# Editing an antibody against Cas2

The target is Cas2 from Clostridiaceae, a CRISPR-associated endoribonuclease. The site spans helical surface, neighbouring strands and loops, mixing charged, polar and hydrophobic side chains. All structures and binding outcomes here are computed, not measured.

Target sequence: MIKGIVAYDITNNRYRNRLSKILENYAQRVQYSLFEFELPQDVHNKMLQDIEKLYRSYITYAYNAGNVDELTKSIRIYYMCEGCINKRLIYDYGKGDKKDKFII

Starting antibody Fv: VH: EVQLQQSGAELVKPGASVKLSCTASGFTYTNHRTHWVKQRPEQGLEWIGRIDQRDGNTKYDPKFQGKATITADTSSNSAYLQLSSLTSEDTAVYYCSRDTISRPFEYWGQGTLVTVSA VL: DIQMTQSPSSLSASLGGKVTITCKASQDIGYFLAWYQHKPGKGPRLLIHYVSYLQPGIPSRFSGSGSGRDYSFSISNLEPEDIATYYCLQRDGTSTFGGGTKLEIK

The two are predicted to dock like this:
Amino acid sequence: MIKGIVAYDITNNRYRNRLSKILENYAQRVQYSLFEFELPQDVHNKMLQDIEKLYRSYITYAYNAGNVDELTKSIRIYYMCEGCINKRLIYDYGKGDKKDKFII
Amino acid sequence: EVQLQQSGAELVKPGASVKLSCTASGFTYTNHRTHWVKQRPEQGLEWIGRIDQRDGNTKYDPKFQGKATITADTSSNSAYLQLSSLTSEDTAVYYCSRDTISRPFEYWGQGTLVTVSA
Amino acid sequence: DIQMTQSPSSLSASLGGKVTITCKASQDIGYFLAWYQHKPGKGPRLLIHYVSYLQPGIPSRFSGSGSGRDYSFSISNLEPEDIATYYCLQRDGTSTFGGGTKLEIK
Repeated sequence: MIKGIVAYDITNNRYRNRLSKILENYAQRVQYSLFEFELPQDVHNKMLQDIEKLYRSYITYAYNAGNVDELTKSIRIYYMCEGCINKRLIYDYGKGDKKDKFII
Repeated sequence: EVQLQQSGAELVKPGASVKLSCTASGFTYTNHRTHWVKQRPEQGLEWIGRIDQRDGNTKYDPKFQGKATITADTSSNSAYLQLSSLTSEDTAVYYCSRDTISRPFEYWGQGTLVTVSA
Repeated sequence: DIQMTQSPSSLSASLGGKVTITCKASQDIGYFLAWYQHKPGKGPRLLIHYVSYLQPGIPSRFSGSGSGRDYSFSISNLEPEDIATYYCLQRDGTSTFGGGTKLEIK
């Protein structure tokens, strides 16, 4: 299993929604523009292909429209090792049966 | 140790509404998708819809649009299914289920029987 | 939206035999197909995710294959514990269960 996160700062509504739809099939949304994934290698490779195709389409659109601000937007993918993912710290006000941490 | 506890059985009259609850415990993270699934007697599973508890976004099977309303309360780690304009076809067991990052429909509640009877 | 046609609706087979269940989607769903086992009194159990990825703790006599719209699930060397109803599930955007296949073992 390949584990990691996808983060993005895309502001164009249509392309942001398209990216979100792609990622919802592969990953879990953990923040508005942050997804976590755990995928077999070939499924992970397919996710990368789908993301790249979307991003190329977005940049082509933004370039042809002359929209300099949209050309600065990016998608970042960070990978986590198995031992590292178990050390995640989450600060969350939400209630659960087990509190991990609460730091003010 | 992850558990989904659903509310108790309901006996309701046609035309009424009912609201079912599903409370999760033992999760390390609260930002998961919660699904609702219907099973009528001697019939298969039907996906009703789901809510993303992070942003409240919902999706529904078209058959349940207007029939079902899914909500959540992140502070109590709970999800709710409201069924409106009840008919005999709504008599079923209703399950909640939660995804994990790598496994869809990994955890299931015990089910709630809803009986619609005059 | 996406419809799943699961066949057959019921099966009867001998111990040690092999069975195959199929699901057909109304559109291409790629990798977004899973197989579940459902026994009375228990919640469904995930057997296979992403078409062919056997889950930890599931015996290798369970298998899945397919692509596009056409998917298959097989159980070889049938055991008494395999008596259950089996469902495919698509999860391309929304979710849709197949109609289920009730497996009996003679």

H: and L: mark the binder's heavy and light chains, each numbered sequentially, and unprefixed residues belong to the target. Each mutant is made from the running best, initially the starting design, and compared with it.

## L:Y53F

If the running best acquires L:Y53F, which way does predicted binding move? Downward.

In CDR-L2, tyrosine packs against P40 and D42 and hydrogen-bonds to D42. Phenylalanine lacks the hydroxyl and rests against M1 and P40, while L:Y31 also loses its hydrogen bond to D42. This acidic residue probably favors a donor nearby, and the tyrosine stays.

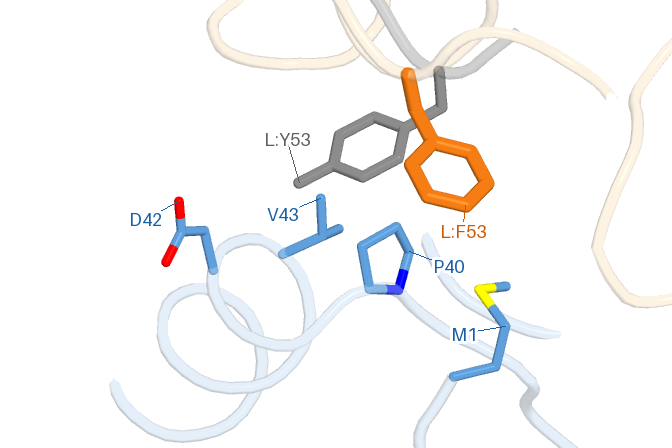
L:Y53F near M1, P40, D42 and V43, with the old side chain gray, the new one orange and target residues blue. Here and below, any dashes link polar atoms that lie close in one sampled model; the discussion ignores those that don't recur across predictions.

## H:R54K

Is the binder with H:R54K predicted to be weaker or stronger? Stronger.

This CDR-H2 arginine lies against V30 and hydrogen-bonds to its backbone. Lysine keeps only the packing, while H:R33 gains packing against E24 and Q28. The slimmer side chain may let the loops settle better, though the contacts give no clear explanation. The edit is carried forward.

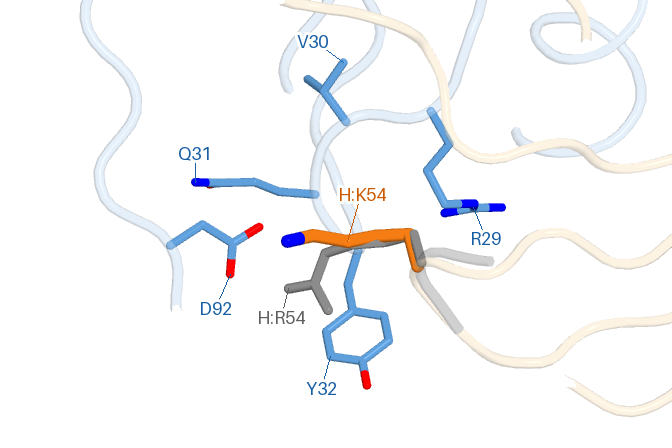
H:R54K with target residues R29 through Y32 and D92.

## H:D55F

Judge the H:D55F mutant: does predicted binding drop? No, it climbs.

The CDR-H2 aspartate forms a salt bridge with R29 and touches Y32. Phenylalanine spreads across R29, V30, Q31 and Y32, and H:K54 gains a salt bridge with the target's D92. These gains apparently outweigh losing the R29 ion pair, the H:K59 bridge to E24, and H:R33 contacts with A27 and Q28. The running best takes the edit.

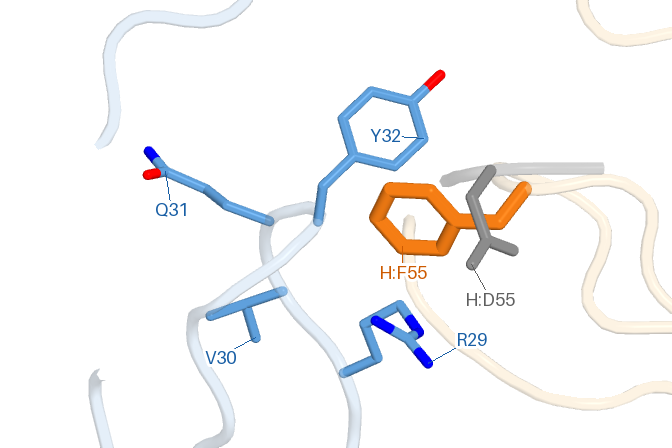
H:D55F beside R29, V30, Q31 and Y32.

## H:H32N

What does H:H32N do to the modelled strength of the complex? Nothing notable.

Histidine in CDR-H1 only grazes Q28, and asparagine only grazes Q28 and R29. H:R33 regains a hydrogen bond to the A27 backbone, while H:N31 stops packing against Q28. The trade appears even, and the edit is set aside.

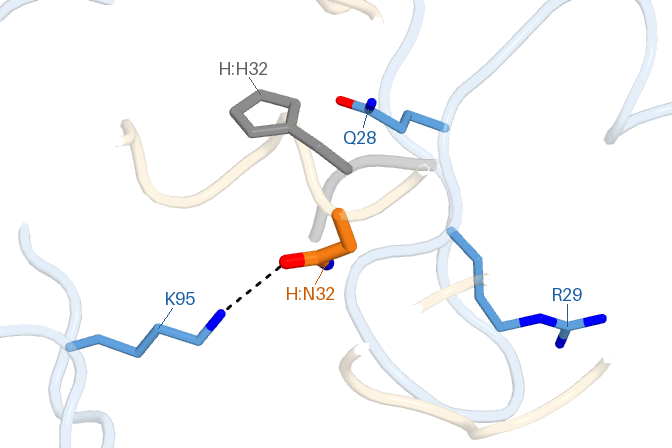
H:H32N with Q28, R29 and K95.

## H:H32N/H:N57I/L:F32L

True or false: H:H32N/H:N57I/L:F32L strengthens predicted binding. True, it improves.

This time H:N32 hydrogen-bonds to Q28. In CDR-H2, H:I57 packs against R29, where asparagine only brushed E24. In CDR-L1, leucine keeps phenylalanine's contact with N25 but gives up Y26. H:N31 exchanges packing on Q28 for a hydrogen bond to the R29 backbone.

A closer fit around Q28 and R29 may explain the gain, but no single edit can take credit, and H:H32N alone made little difference. All three are carried forward.

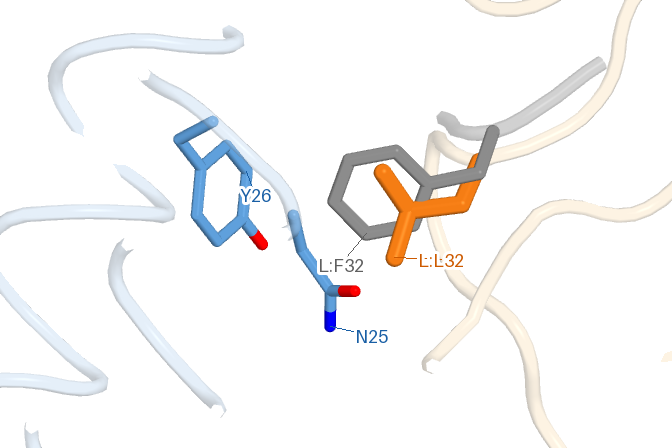
L:F32L next to N25 and Y26.

## H:F55L/H:S102N/L:L32F

Claim: H:F55L/H:S102N/L:L32F and the running best are predicted to bind about equally. True or false? False; the mutant binds worse in the model.

H:L55 keeps R29 and Y32 but loses V30 and Q31, and H:N31 loses its bond to R29. In CDR-H3, H:N102 packs against M1 and E38, which serine hardly reached, and hydrogen-bonds to E38. L:F32 recovers Y26, while H:K59 and L:Y31 regain polar links to E24 and D42. Reduced coverage at H:55 could outweigh these gains, but the edits are not separated. None is kept.

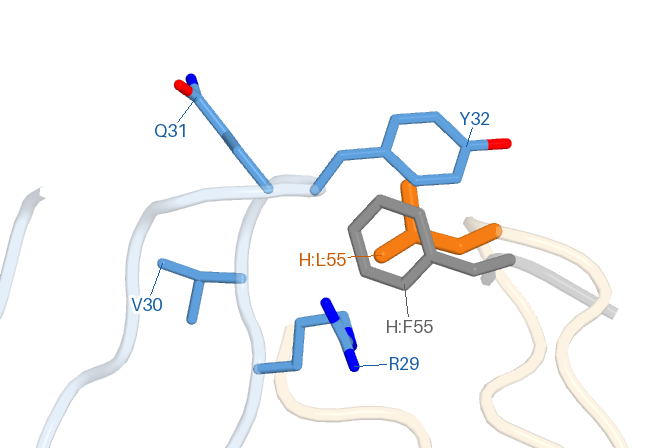
H:F55L beside R29, V30, Q31 and Y32.

## H:D99E

Suppose the running best acquires H:D99E: where does predicted binding go? Probably nowhere; it stays flat.

This CDR-H3 aspartate scarcely reaches Q28, and the longer glutamate makes no lasting target contact. Little seems to be at stake, and aspartate remains.

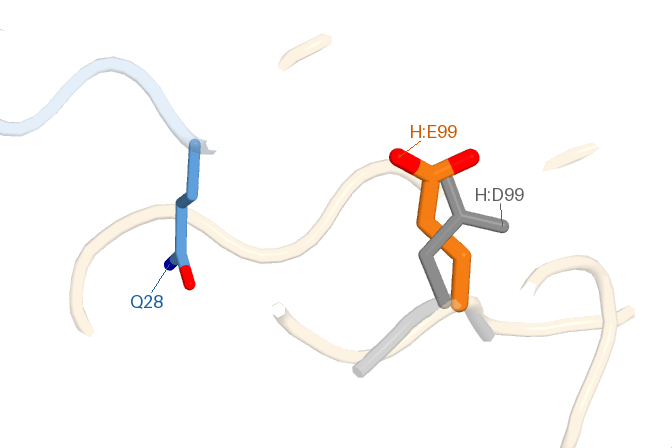
H:D99E with Q28.

## H:F27P

Weaker or stronger in the prediction: the binder with H:F27P? Neither.

The CDR-H1 phenylalanine only skims D97. Proline has no stable target contact, while H:K59 regains its salt bridge with E24. The position appears peripheral to the interface, and the running best is unchanged.

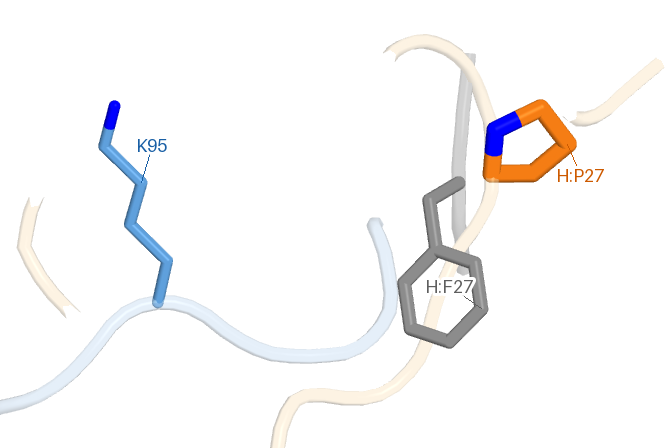
H:F27P with K95.

## L:Y31N

Does predicted binding drop in the L:Y31N mutant? Yes, it drops.

The CDR-L1 tyrosine lies across D42, V43 and K46 on a target helix. Asparagine, probably too short to reach, holds none of them. Hydrogen bonds from H:N31 to the R29 backbone and from L:R91 to the N25 backbone also disappear. Tyrosine is retained.

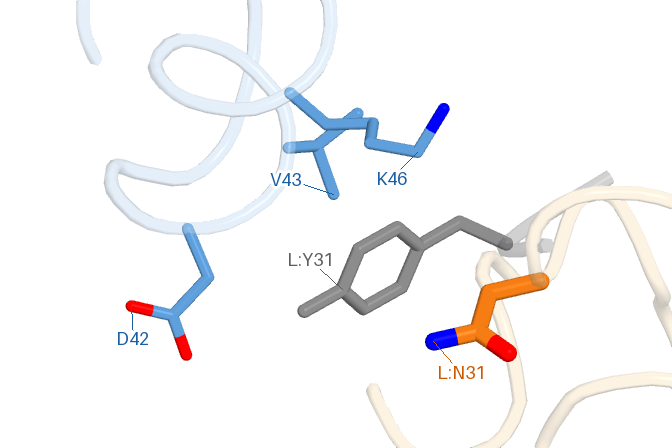
L:Y31N with D42, V43 and K46.

## H:Y29W/H:N31R/L:Y53R

How does H:Y29W/H:N31R/L:Y53R affect the computed strength of the complex? It weakens it.

In CDR-H1, H:W29 packs against G94 and K95, leaving tyrosine's partner I90. H:R31 replaces the bond to R29 with one from its own backbone to Q28. It forms salt bridges with D97 and D100 but sits near the like-charged R88. L:R53 keeps P40 and loses D42 despite their opposite charges.

Repulsion and lost contacts may both contribute. The D42 loss echoes L:Y53F, although this mutant isolates no cause. The set is dropped.

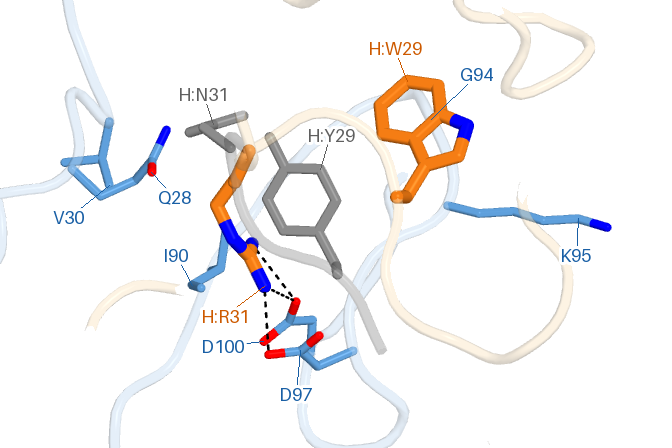
H:Y29W and H:N31R near Q28, I90, G94, K95, D97 and D100, with the old binder laid onto the new pose.

## H:Y29H/L:Y50W/L:G93T

True or false: H:Y29H/L:Y50W/L:G93T improves predicted binding. False; it is essentially unchanged.

Histidine preserves the packing of H:29 against I90. In CDR-L2, tryptophan keeps tyrosine's contacts with L39, P40 and V43 and adds Y26. In CDR-L3, threonine retains glycine's backbone hydrogen bond to N25. L:Y31 regains its bond to D42. The contacts largely survive, which fits a tie, though opposing effects could cancel. These edits are left behind.

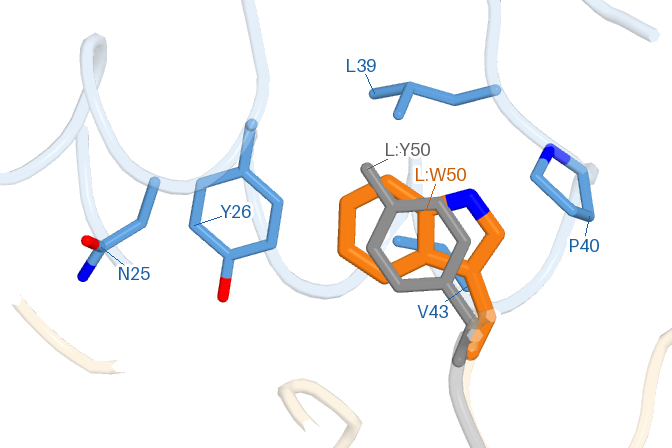
L:Y50W among N25, Y26, L39, P40 and V43.

## H:N32Q

Claim: the H:N32Q mutant is expected to bind about as well as the running best. True or false? True, about equally.

Asparagine hydrogen-bonds to Q28, whereas the longer glutamine only brushes it. The H:K59 salt bridge with E24 returns. Either that compensates or the Q28 bond contributes little, and asparagine stays.

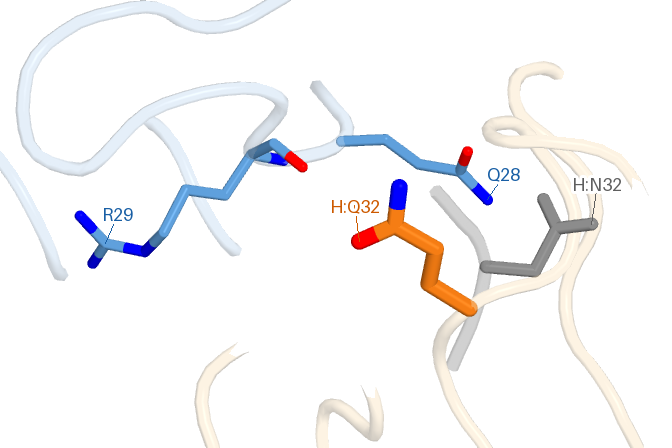
H:N32Q near Q28 and R29.

## L:Y31Q

If L:Y31Q enters the running best, which direction does predicted binding take? Downward.

Glutamine is longer than asparagine, yet of tyrosine's partners D42, V43 and K46, it only grazes K46. L:Y53 stops packing against D42, and H:N31 loses its bond to R29. Both amides fare worse, suggesting that this helix favors a broad ring. The edit is discarded.

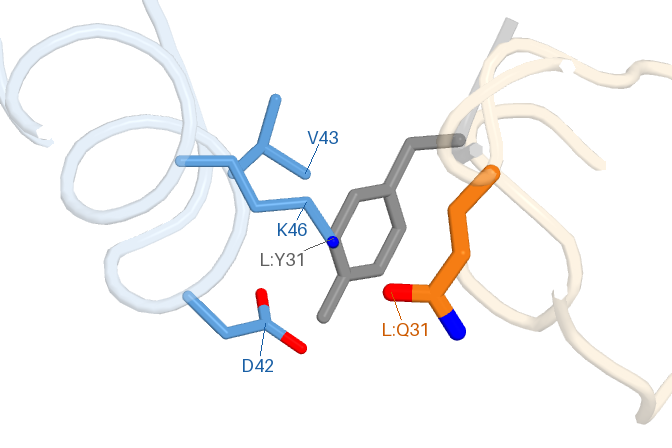
L:Y31Q with D42, V43 and K46.

## H:T100S

Is predicted binding weaker or stronger with H:T100S? Neither.

This CDR-H3 threonine hydrogen-bonds to Q28 through its backbone. Serine, a methyl group smaller, has no persistent target contact, and the H:N31 bond to R29 goes too. The contacts do not explain why these losses cost so little. Threonine remains.

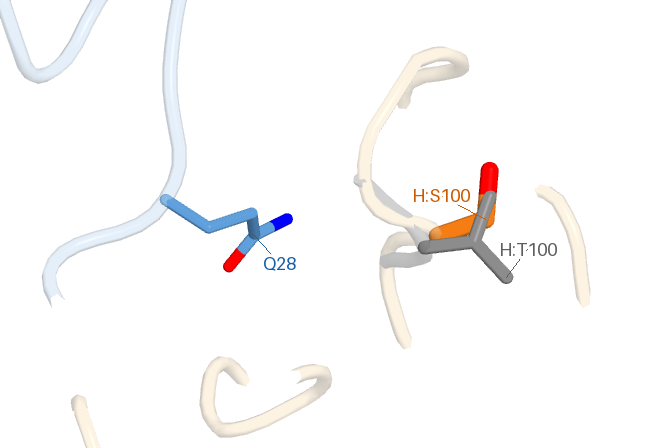
H:T100S with Q28.

## H:F55E

Judge the H:F55E mutant: does modelled binding fall? Yes, it falls.

Phenylalanine covers R29 through Y32, while glutamate packs only against R29, without a salt bridge. H:D52 comes close to the like-charged E24, and H:N31 loses its bond to R29. Like the earlier aspartate, glutamate seems a poor substitute for a ring here, and it is not kept.

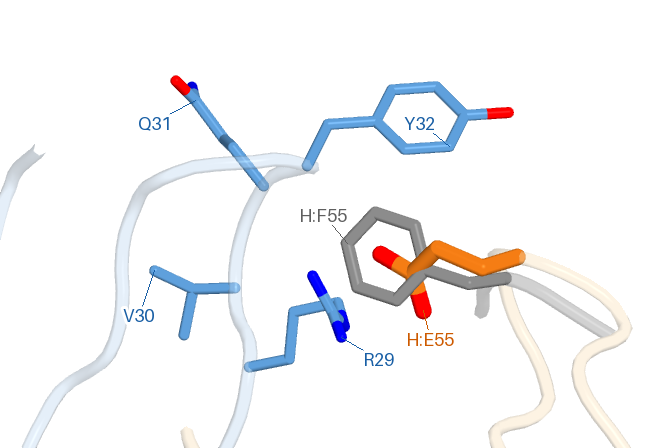
H:F55E beside R29, V30, Q31 and Y32.

## The resulting design

The overall best carries H:H32N/H:R54K/H:D55F/H:N57I/L:F32L. It is predicted to bind far better than the starting design, with a confidently modelled interface.

Final sequences: VH: EVQLQQSGAELVKPGASVKLSCTASGFTYTNNRTHWVKQRPEQGLEWIGRIDQKFGITKYDPKFQGKATITADTSSNSAYLQLSSLTSEDTAVYYCSRDTISRPFEYWGQGTLVTVSA VL: DIQMTQSPSSLSASLGGKVTITCKASQDIGYLLAWYQHKPGKGPRLLIHYVSYLQPGIPSRFSGSGSGRDYSFSISNLEPEDIATYYCLQRDGTSTFGGGTKLEIK

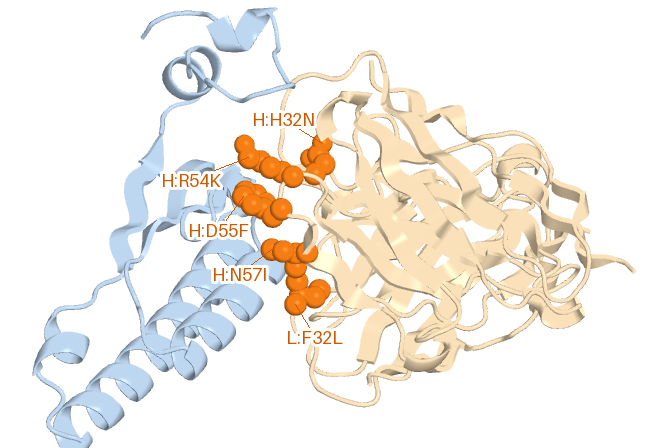
The final complex, with the target pale blue, the binder pale orange and side chains that differ from the start as orange spheres.

## What this target wants

The predictions favor aromatic side chains at key positions: phenylalanine at H:55 across R29 through Y32, tyrosine at L:31 against D42, V43 and K46, and tyrosine at L:53, whose hydroxyl reaches D42. They also prefer lysine to arginine at H:54, where it ends up paired with the target's D92. H:N32, H:I57 and L:L32 are supported only as a group.

Further packing comes from H:Y29 against I90, L:Y50 against L39, P40 and V43, and H:I101 against Q28 and E36 through E38. H:R33 and H:R50 engage E24, while L:R91, L:D92 and L:G93 hydrogen-bond to N25. These contacts appear in the model, but their individual value is untested.

The predictions argue against acids at H:55, amides at L:31 and removing the L:Y53 hydroxyl. More tentatively, they discourage leucine at H:55 and positive charge near R88. The edits tried at H:27, H:99 and H:100 offer no notable predicted gain.